# Binding the strand edge of a DUF4347 domain

The covered surface of the target, a DUF4347 domain-containing protein from Cyanophyceae, comprised the edge of a β-strand, a neighboring strand, and the loops and helices around them. It offered hydrophobic side chains for packing and backbone groups for hydrogen bonding to a 67-residue minibinder.

Target sequence: MNTQLQYNVLNNSVLSTCHTLLFVYPSADPDGLPVDLSQGGMVQIILGHHGNGIEQIAAVLAQCPHVRSVYIHTTGGPGKLQLGQLTLTAHNIERYSWELQSWFAHLPSFLQPSLILGGCNVGDGVKGIMLIDKLRYLTRSHIRCTHSSSRRHLQLV

Starting binder: MKIEDYLPKDELIEGEKISPVLKLSDNLWVQSVEKDGKTLYVIVFRKDDDGNISRSVFPSDIVILKN

Predicted structure:
């Protein structure tokens, strides 16, 4: 049993000054992971598939008044984004609308954050488009999806 | 020497599965140990300025890594 891991909000200087966060679930597909973005003050946060990932991300973002770009690199599939034990889909997303609306609520209204989703093909197909559209609306962010191998797979067959 | 050569496969308890290594930067890699779809541990590999690789194991929660 390792008890050295902690959620440490008292390290506010790192979170309070960063402009870019990368939330990483290590089991995700490496395709689309931002490579070597160390310059510019990126902070990397490792999460696991346990608990409520939307709440965990919200808790970290509450400590980040200057963040404008958020990468979430996790598992999932077309129209499915895995955030902890939660599989977020277009069918269940309204249950989490209040939490999702909080993610960037601390930013001035003239700043438009970027949300970049990778590690899975979440944006693929009709289900992907539906989920991304609802997520964009609730978070009031510009959303990009970086995992594209499934789109190129059809070209190889 | 690849990071895969440092994998703790002999240390896994029954039912635990280890993810492939995910490279985050030139000197930072992570992987997870999972059971029944839940993450139990996160493993972080760091390469120092001398090229030495260290391994740290964390219970799954929120691990903050800065560059």
């Amino acid at each position: 049993m390792n008890t050295q891991l902690q959620y440490n909000v008292l390290n506010n200087s790192v979170l309070s000054t960063c402009h870019t966060l990368l939330f990483v679930y290590p089991s995700a597909d490496p395709d689309g992971l931002p490579v070597d973005l160390s310059q510019g003050g990126m902070v990397q946060i490792i999460l696991g598939h346990h608990g409520n990932g939307i709440e965990q991300i919200a808790a970290v973002l509450a400590q980040c008044p200057h963040v404008r770009s958020v990468y979430i690199h996790t598992t999932g599939g077309p129209g499915k984004l895995q955030l902890g034990q939660l599989t977020l889909t277009a069918h269940n997303i309204e249950r989490y609308s209040w939490e999702l609306q909080s993610w960037f609520a601390h930013l001035p209204s003239f700043l438009q954050p970027s949300l970049i989703l990778g590690g899975c093909n979440v944006g693929d197909g009709v289900k992907g488009i539906m989920l991304i559209d609802k997520l964009r609306y609730l978070t009031r962010s510009h959303i990009r999806c970086t995992h594209s191998s499934s789109r190129r797979h059809l070209q190889l067959v | 020497m690849k990071i895969e050569d440092y994998l703790p496969k002999d240390e896994l308890i029954e039912g635990e599965k280890i993810s492939p290594v995910l490279k985050l930067s030139d000197n930072l890699w992570v992987q997870s140990v999972e059971k029944d779809g839940k993450t139990l541990y996160v493993i972080v590999f760091r390469k120092d300025d001398d090229g030495n690789i260290s391994r740290s194991v964390f219970p799954s929660d929120i691990v903050i890594l800065k560059n």

In the starting model, the binder's fifth strand paired with target Gln44 and Ile46, while its first two strands lay against target Val24, Pro26 and nearby residues. All structures were modeled, so every binding effect described here is a prediction. Each design was made from, and compared with, the best so far, called the working design.

## 1. I64T

I64T came out far behind the starting binder in the prediction. Binder Ile64, in the fifth strand, had only grazed target Leu15, Val43, Gln44 and Ile45, yet with threonine no reliable complex emerged. Such light contacts hardly explained the loss, although a smaller, more polar side chain may have weakened the strand's hydrophobic support.

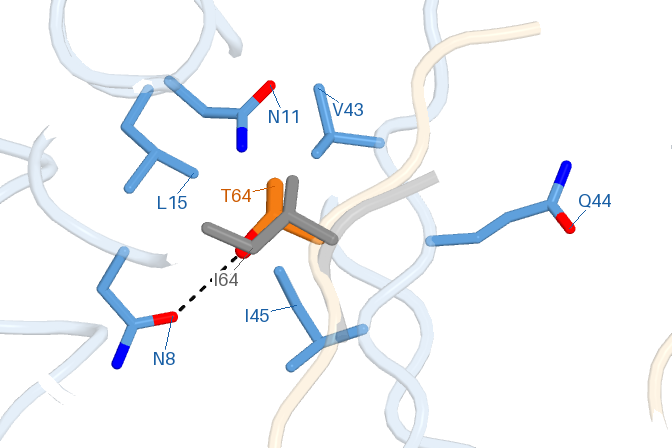
I64T near target Leu15, Val43, Gln44 and Ile45, with the old side chain gray, the new one orange and target residues blue. Only one of the repeated predictions is pictured each time, with dashes for its possible hydrogen bonds; a bond that most other predictions lack is treated as absent in the text.

## 2. S60E/D61M

S60E/D61M was superior by the score and became the working design. In the loop before the binder's fifth strand, Glu60 rested against target His50 as serine had. Asp61 had merely brushed target Tyr7, Ile46 and His50, whereas methionine packed against Leu47. Binder Ile62 and Lys66 lost their respective contacts with target Val60 and Val14. The two substitutions' contributions could not be separated here.

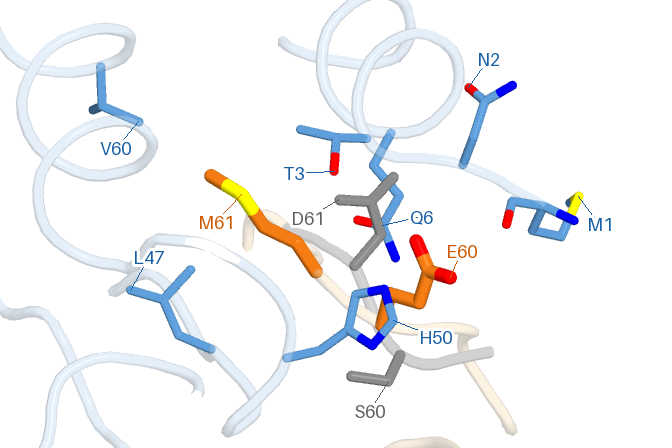
S60E/D61M with target residues including Leu47, His50 and Val60.

## 3. V21P/P59Y

V21P/P59Y came out ahead in the prediction, and both substitutions were carried forward. Neither loop position held a steady target contact before or after. Elsewhere, binder Ile64 gained packing against target Leu5, and binder Leu65 against target Gln4. Moving a proline from one loop to another may have adjusted the backbone, but any such benefit was indirect.

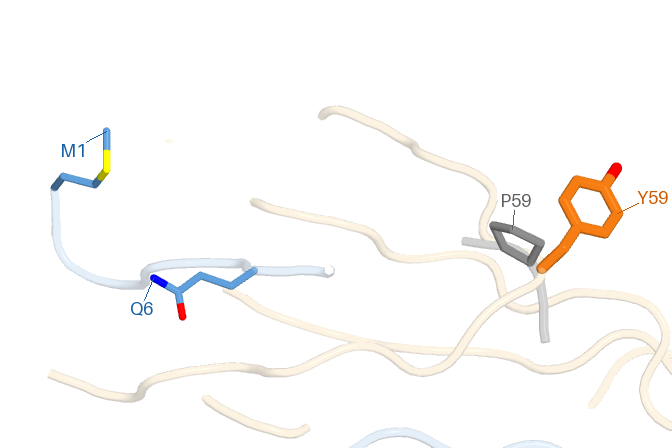
P59Y with target Met1 and Gln6.

## 4. M61D

M61D, which restored the starting residue, was predicted to be advantageous. Binder Met61 had by then been packing against target Val9, Ile45, Leu47 and Val60; aspartate lay against His50 instead, and the pose shifted. Binder Ile62 gained contact with target Leu47 but lost a backbone hydrogen bond to Ile46. Binder Glu34 switched its hydrogen bond from target Ser27 to His49, while binder Thr39 reached target His50 and binder Val42 left target Pro26.

Giving up hydrophobic contacts thus paid, perhaps because the new pose engaged the histidine loop better. The working design now carried V21P/P59Y/S60E.

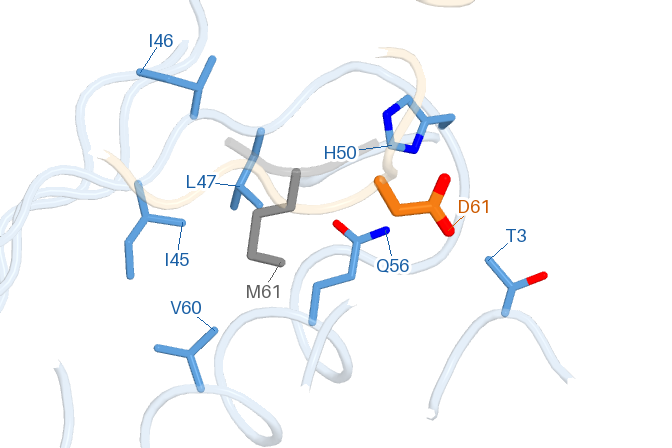
M61D with target residues including Ile45, Leu47, His50 and Val60.

## 5. V42M/D61E

V42M/D61E was far inferior by the score. Binder Val42, in the third strand, had packed against target Ile46, and binder Asp61 against target His50. The variant could not be placed with confidence. Both side chains grew longer and may have crowded their sites, though either alone could have been responsible.

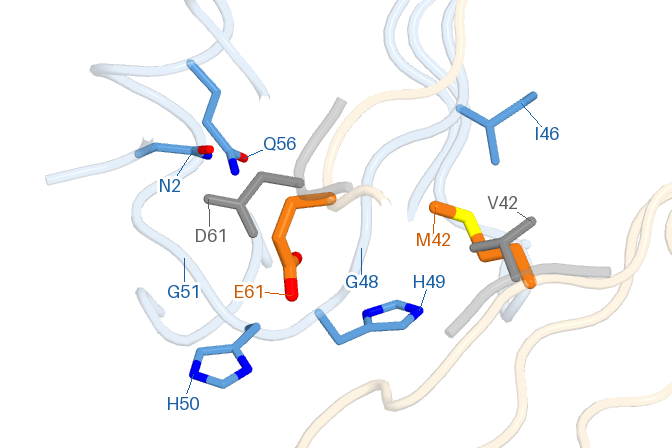
V42M/D61E with target residues including Ile46, His49 and His50.

## 6. V63P

The prediction put V63P far behind the working design. Binder Val63 had both packed against target Ile46 and hydrogen-bonded to it, backbone to backbone. Proline lacks an amide hydrogen and fits poorly within a β-strand, so it probably disrupted this pairing. No dependable pose was found.

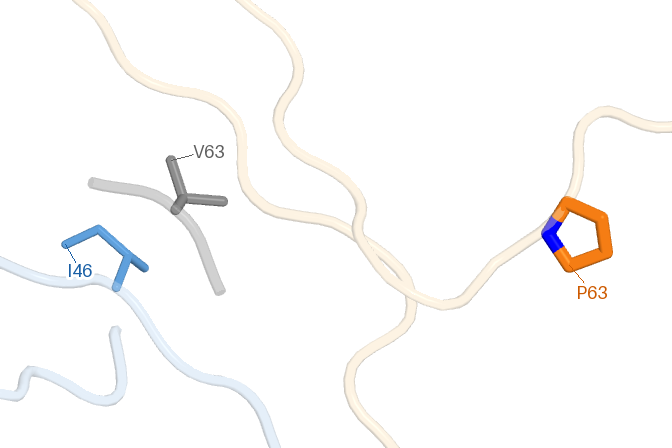
V63P, overlaid on the earlier design's pose, beside target Ile46.

## 7. L24A

L24A was predicted to be severely damaging. From the binder's first strand, Leu24 had reached target Val24 and Gln44, residues on two different strands. Alanine left the binding mode uncertain, plausibly because a methyl group could not fill the space that leucine had occupied.

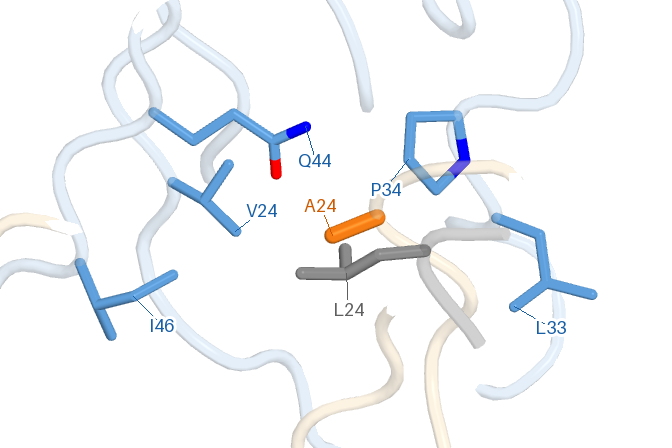
L24A with target residues including Val24, Gln44 and Ile46.

## 8. L24V/I62L

By the score, L24V/I62L was greatly inferior. The binder's new Val24 still touched target Val24, but a backbone hydrogen bond replaced its packing against target Gln44. Binder Ile62 had nestled among target Tyr7, Leu47, Gln56 and Val60; leucine kept the first two and traded the others for Val9 and Ile45. Binder Glu34 also lost its bond to target His49. Both substitutions preserved hydrophobicity, which suggested that shape mattered at one or both sites.

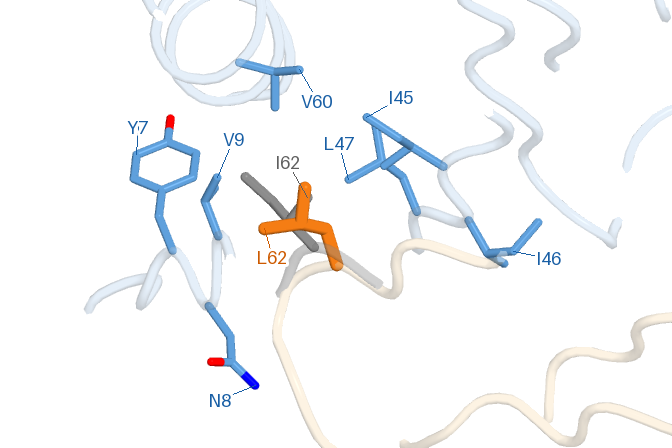
I62L with target residues including Tyr7, Val9, Ile45, Leu47 and Val60.

## 9. V63W/K66I

V63W/K66I came out a long way behind in the prediction, without a credible pose. Binder Val63 had paired with target Ile46, and binder Lys66, near the chain's end, had leaned on target Val14. Tryptophan may have been too bulky for the strand junction, but its effect was not separated from that of the lost lysine.

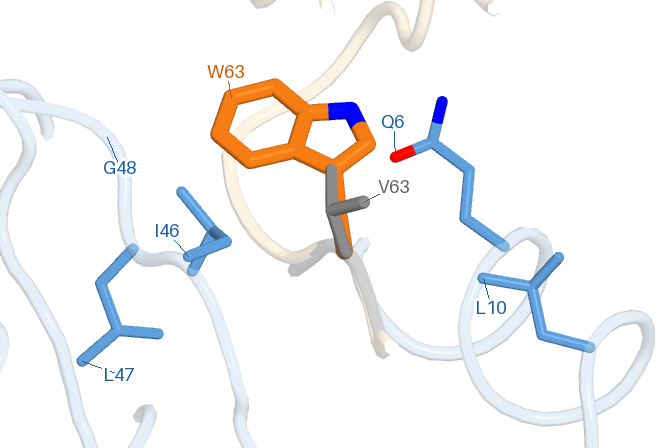
V63W with target residues including Ile46, Leu47 and Gly48.

## 10. E34L/I62D

The predicted damage from E34L/I62D was large, and the complex became uncertain. Leucine could not reproduce the side-chain hydrogen bond from binder Glu34, in the second strand, to target His49. Aspartate at binder position 62 brought a charge to the largely nonpolar site formed by target Tyr7, Leu47, Gln56 and Val60. Either mismatch might have sufficed.

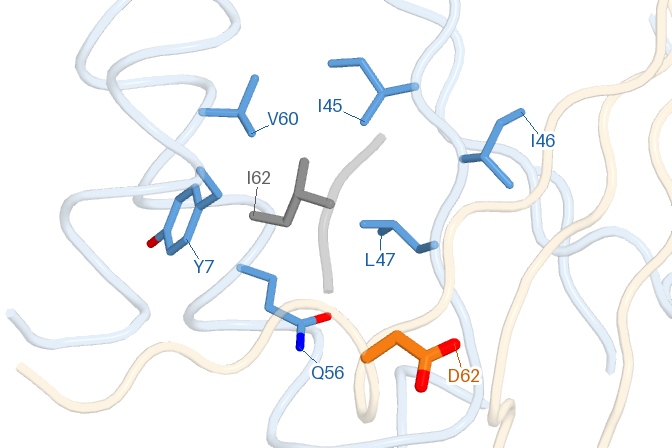
I62D, overlaid on the earlier design's pose, with target residues including Tyr7, Leu47, Gln56 and Val60.

## 11. Q31H/S32K

Q31H/S32K proved much inferior by the score. In the binder's second strand, Ser32 had sat against target Pro26, which Gln31 scarcely touched. The variant had no trustworthy placement. A long, charged lysine may not have fitted where serine lay against the proline ring, although the histidine could also have contributed.

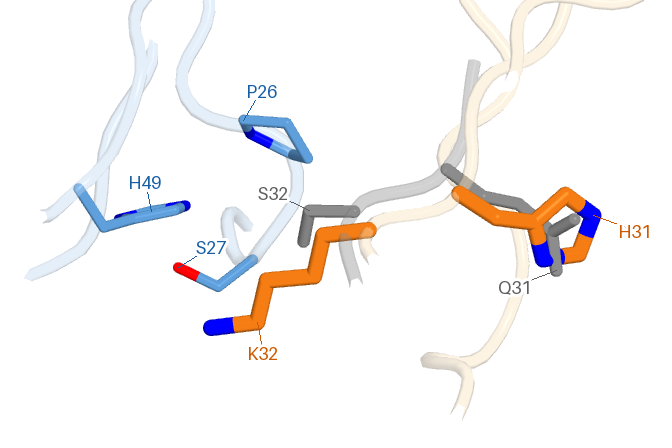
Q31H/S32K with target Pro26, Ser27 and His49.

## 12. T39Q/V63N

T39Q/V63N was predicted to be highly damaging and yielded no convincing complex. Binder Thr39, in the third strand, had packed along target Gly48, His49 and His50, bonding to the His49 backbone through both its own backbone and its side chain. Glutamine lengthened that side chain, while asparagine replaced binder Val63's nonpolar surface against target Ile46. Both replacements also removed β-branching, which generally favors strands, so two attachment points may have weakened together.

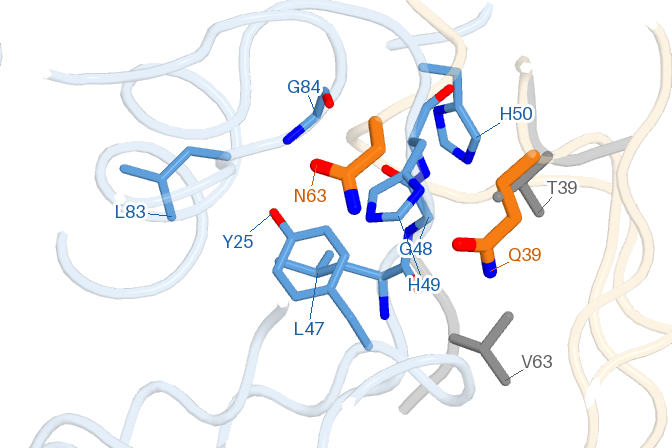
T39Q/V63N, overlaid on the earlier design's pose, with target residues including Gly48, His49 and His50.

## 13. L24K/N67Q

With L24K/N67Q, the design fell far behind in the prediction and its pose was unresolved. The binder's terminal Asn67 had made only glancing contact with target Gln44, and glutamine was a mild replacement. A charge in place of binder Leu24, against target Val24 and Gln44, seemed the likelier cause, given that position's sensitivity to alanine.

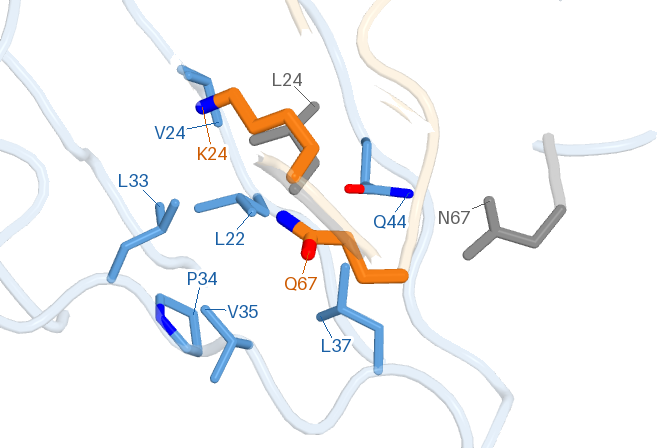
L24K/N67Q, overlaid on the earlier design's pose, with target residues including Val24, Leu33 and Gln44.

## 14. S19Y/L65V

The score rated S19Y/L65V far inferior. Binder Tyr19 kept serine's loop contact with target Ser27 and added His49. Binder Val65, like leucine, packed against target Gln44 and Ile46 and bonded to the Gln44 backbone. Elsewhere, binder Leu22 left target Pro26, and binder Gly37 and Thr39 lost backbone hydrogen bonds to target Gln85 and His49, respectively. New contacts, including a backbone bond from binder Asp61 to target Gly48, apparently did not compensate.

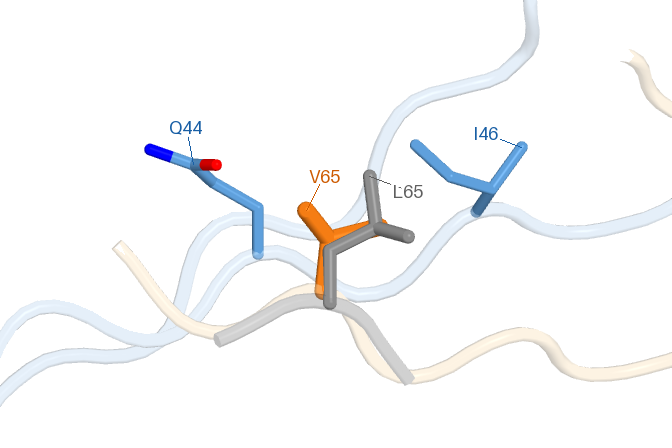
L65V with target Gln44 and Ile46.

## 15. L24G/L28D

L24G/L28D was predicted to do severe damage, leaving no well-defined pose. Glycine removed the binder side chain that had packed against target Val24 and Gln44. Binder Leu28, in the second strand, had only skimmed target Gln44, but a charge there might have disturbed the binder's own packing. The result agreed with L24A without isolating either substitution.

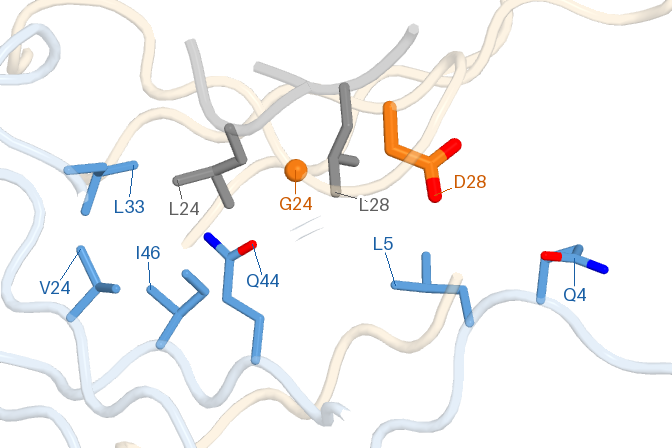
L24G/L28D with target residues including Val24, Gln44 and Ile46.

## 16. D61P/L65D

D61P/L65D trailed far behind in the prediction. In a shifted pose, binder position 61 moved from target His50 to Tyr7 and Leu47. Asp65 held no steady contact, forfeiting leucine's packing against target Gln44 and Ile46 and its backbone bond to Gln44. Binder Ile62 gained a backbone bond to target Ile46 but left Leu47, and the binder's Glu34 and Thr39 lost contacts with the histidine loop. Aspartate probably suited the paired strand poorly, though proline may have shared the blame.

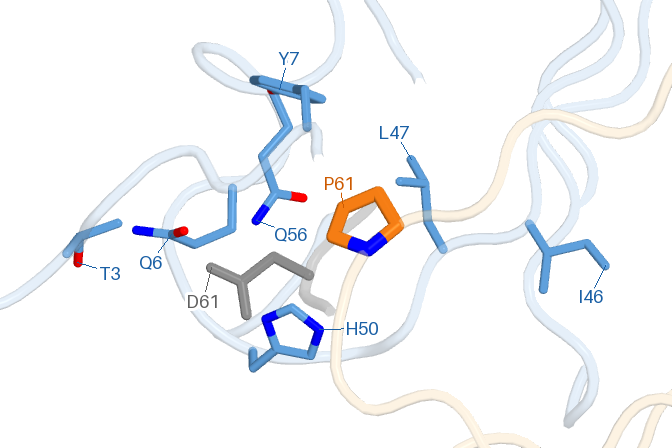
D61P with target residues including Tyr7, Leu47 and His50.

## 17. T39E

T39E was markedly inferior by the score. Binder Glu39 still touched target Gly48 and bonded to the His49 backbone, but lost threonine's packing against both histidines and its backbone-to-backbone bond. The binder also lost its Glu34 bond to target His49 and its contacts with target Ser27 and Gln85, despite gains at Gly48 and Tyr7. Threonine's short side chain probably allowed a closer approach than glutamate or, earlier, glutamine.

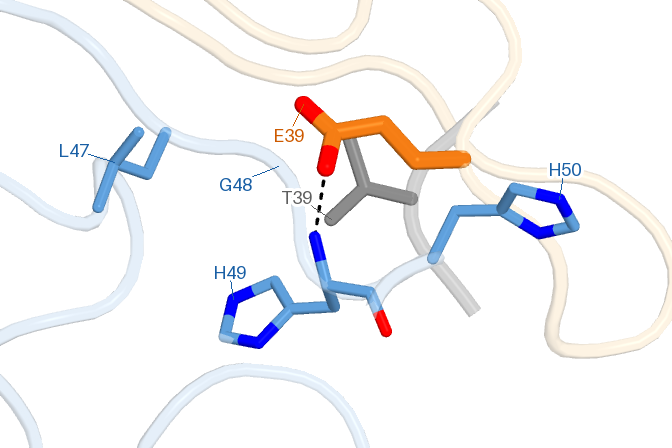
T39E with target Leu47, Gly48, His49 and His50.

## 18. I62F/V63M

In the prediction, I62F/V63M came out far behind. Binder Phe62 kept target Gln56 and Val60 but exchanged Tyr7 and Leu47 for Val9 and Ile45. Binder Met63 preserved valine's packing and backbone bond with target Ile46. The pose shifted, gaining contacts at target Gln44 and Pro26 while losing others at Gly48, His49 and Gln85. The added bulk may have pushed the binder away from those loops.

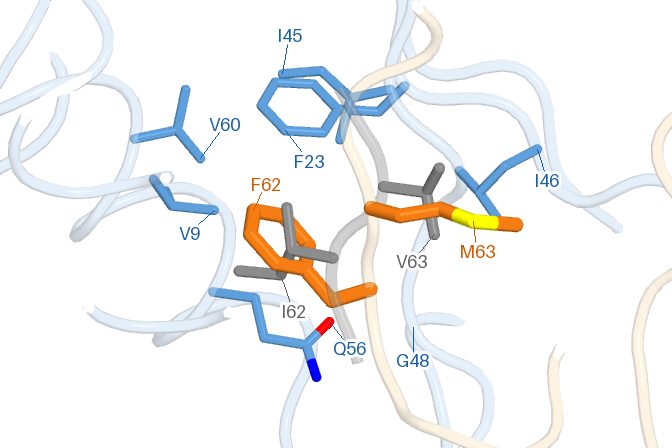
I62F/V63M with target residues including Val9, Ile45, Ile46, Gln56 and Val60.

## What the predictions favored

The best design overall was the fourth, carrying V21P/P59Y/S60E. It was far superior to the start by the score, and its modeled interface was confident. None of the three substitutions was tested alone or made a steady target contact in that model.

Final binder: MKIEDYLPKDELIEGEKISPPLKLSDNLWVQSVEKDGKTLYVIVFRKDDDGNISRSVFYEDIVILKN

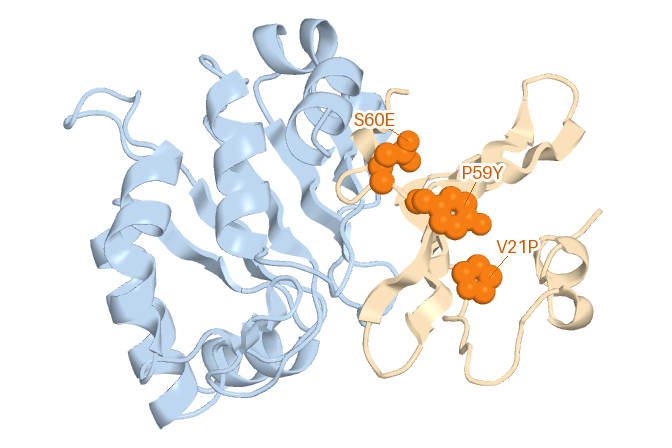
The final complex, with the target pale blue, the binder pale orange and side chains that differ from the start as orange spheres.

The predictions favored an intact strand pairing, with binder Val63 and Leu65 bonded to the backbones of target Ile46 and Gln44. Around it they favored aliphatic side chains: binder Ile64 against target Ile45, Leu24 against target Val24 and Gln44, and Ile62 among target Tyr7, Leu47, Gln56 and Val60. Binder Leu22, Val30 and Val42 completed the hydrophobic cover over target Pro26 and Ile46. At target His49 and His50, the preferred partners were polar: a compact Thr39, a hydrogen-bonding Glu34 and, at binder position 61, aspartate rather than methionine.

The clearest things to avoid, each shown by a single substitution, were proline at binder position 63, alanine at 24, threonine at 64 and glutamate at 39. Paired substitutions also cautioned, less directly, against charge at binder positions 24, 62 and 65 and extra bulk at 32, 42, 62 and 63. Overall, the predictions favored closely fitting side chains that let the binder hold the strand edge and the histidine loop together.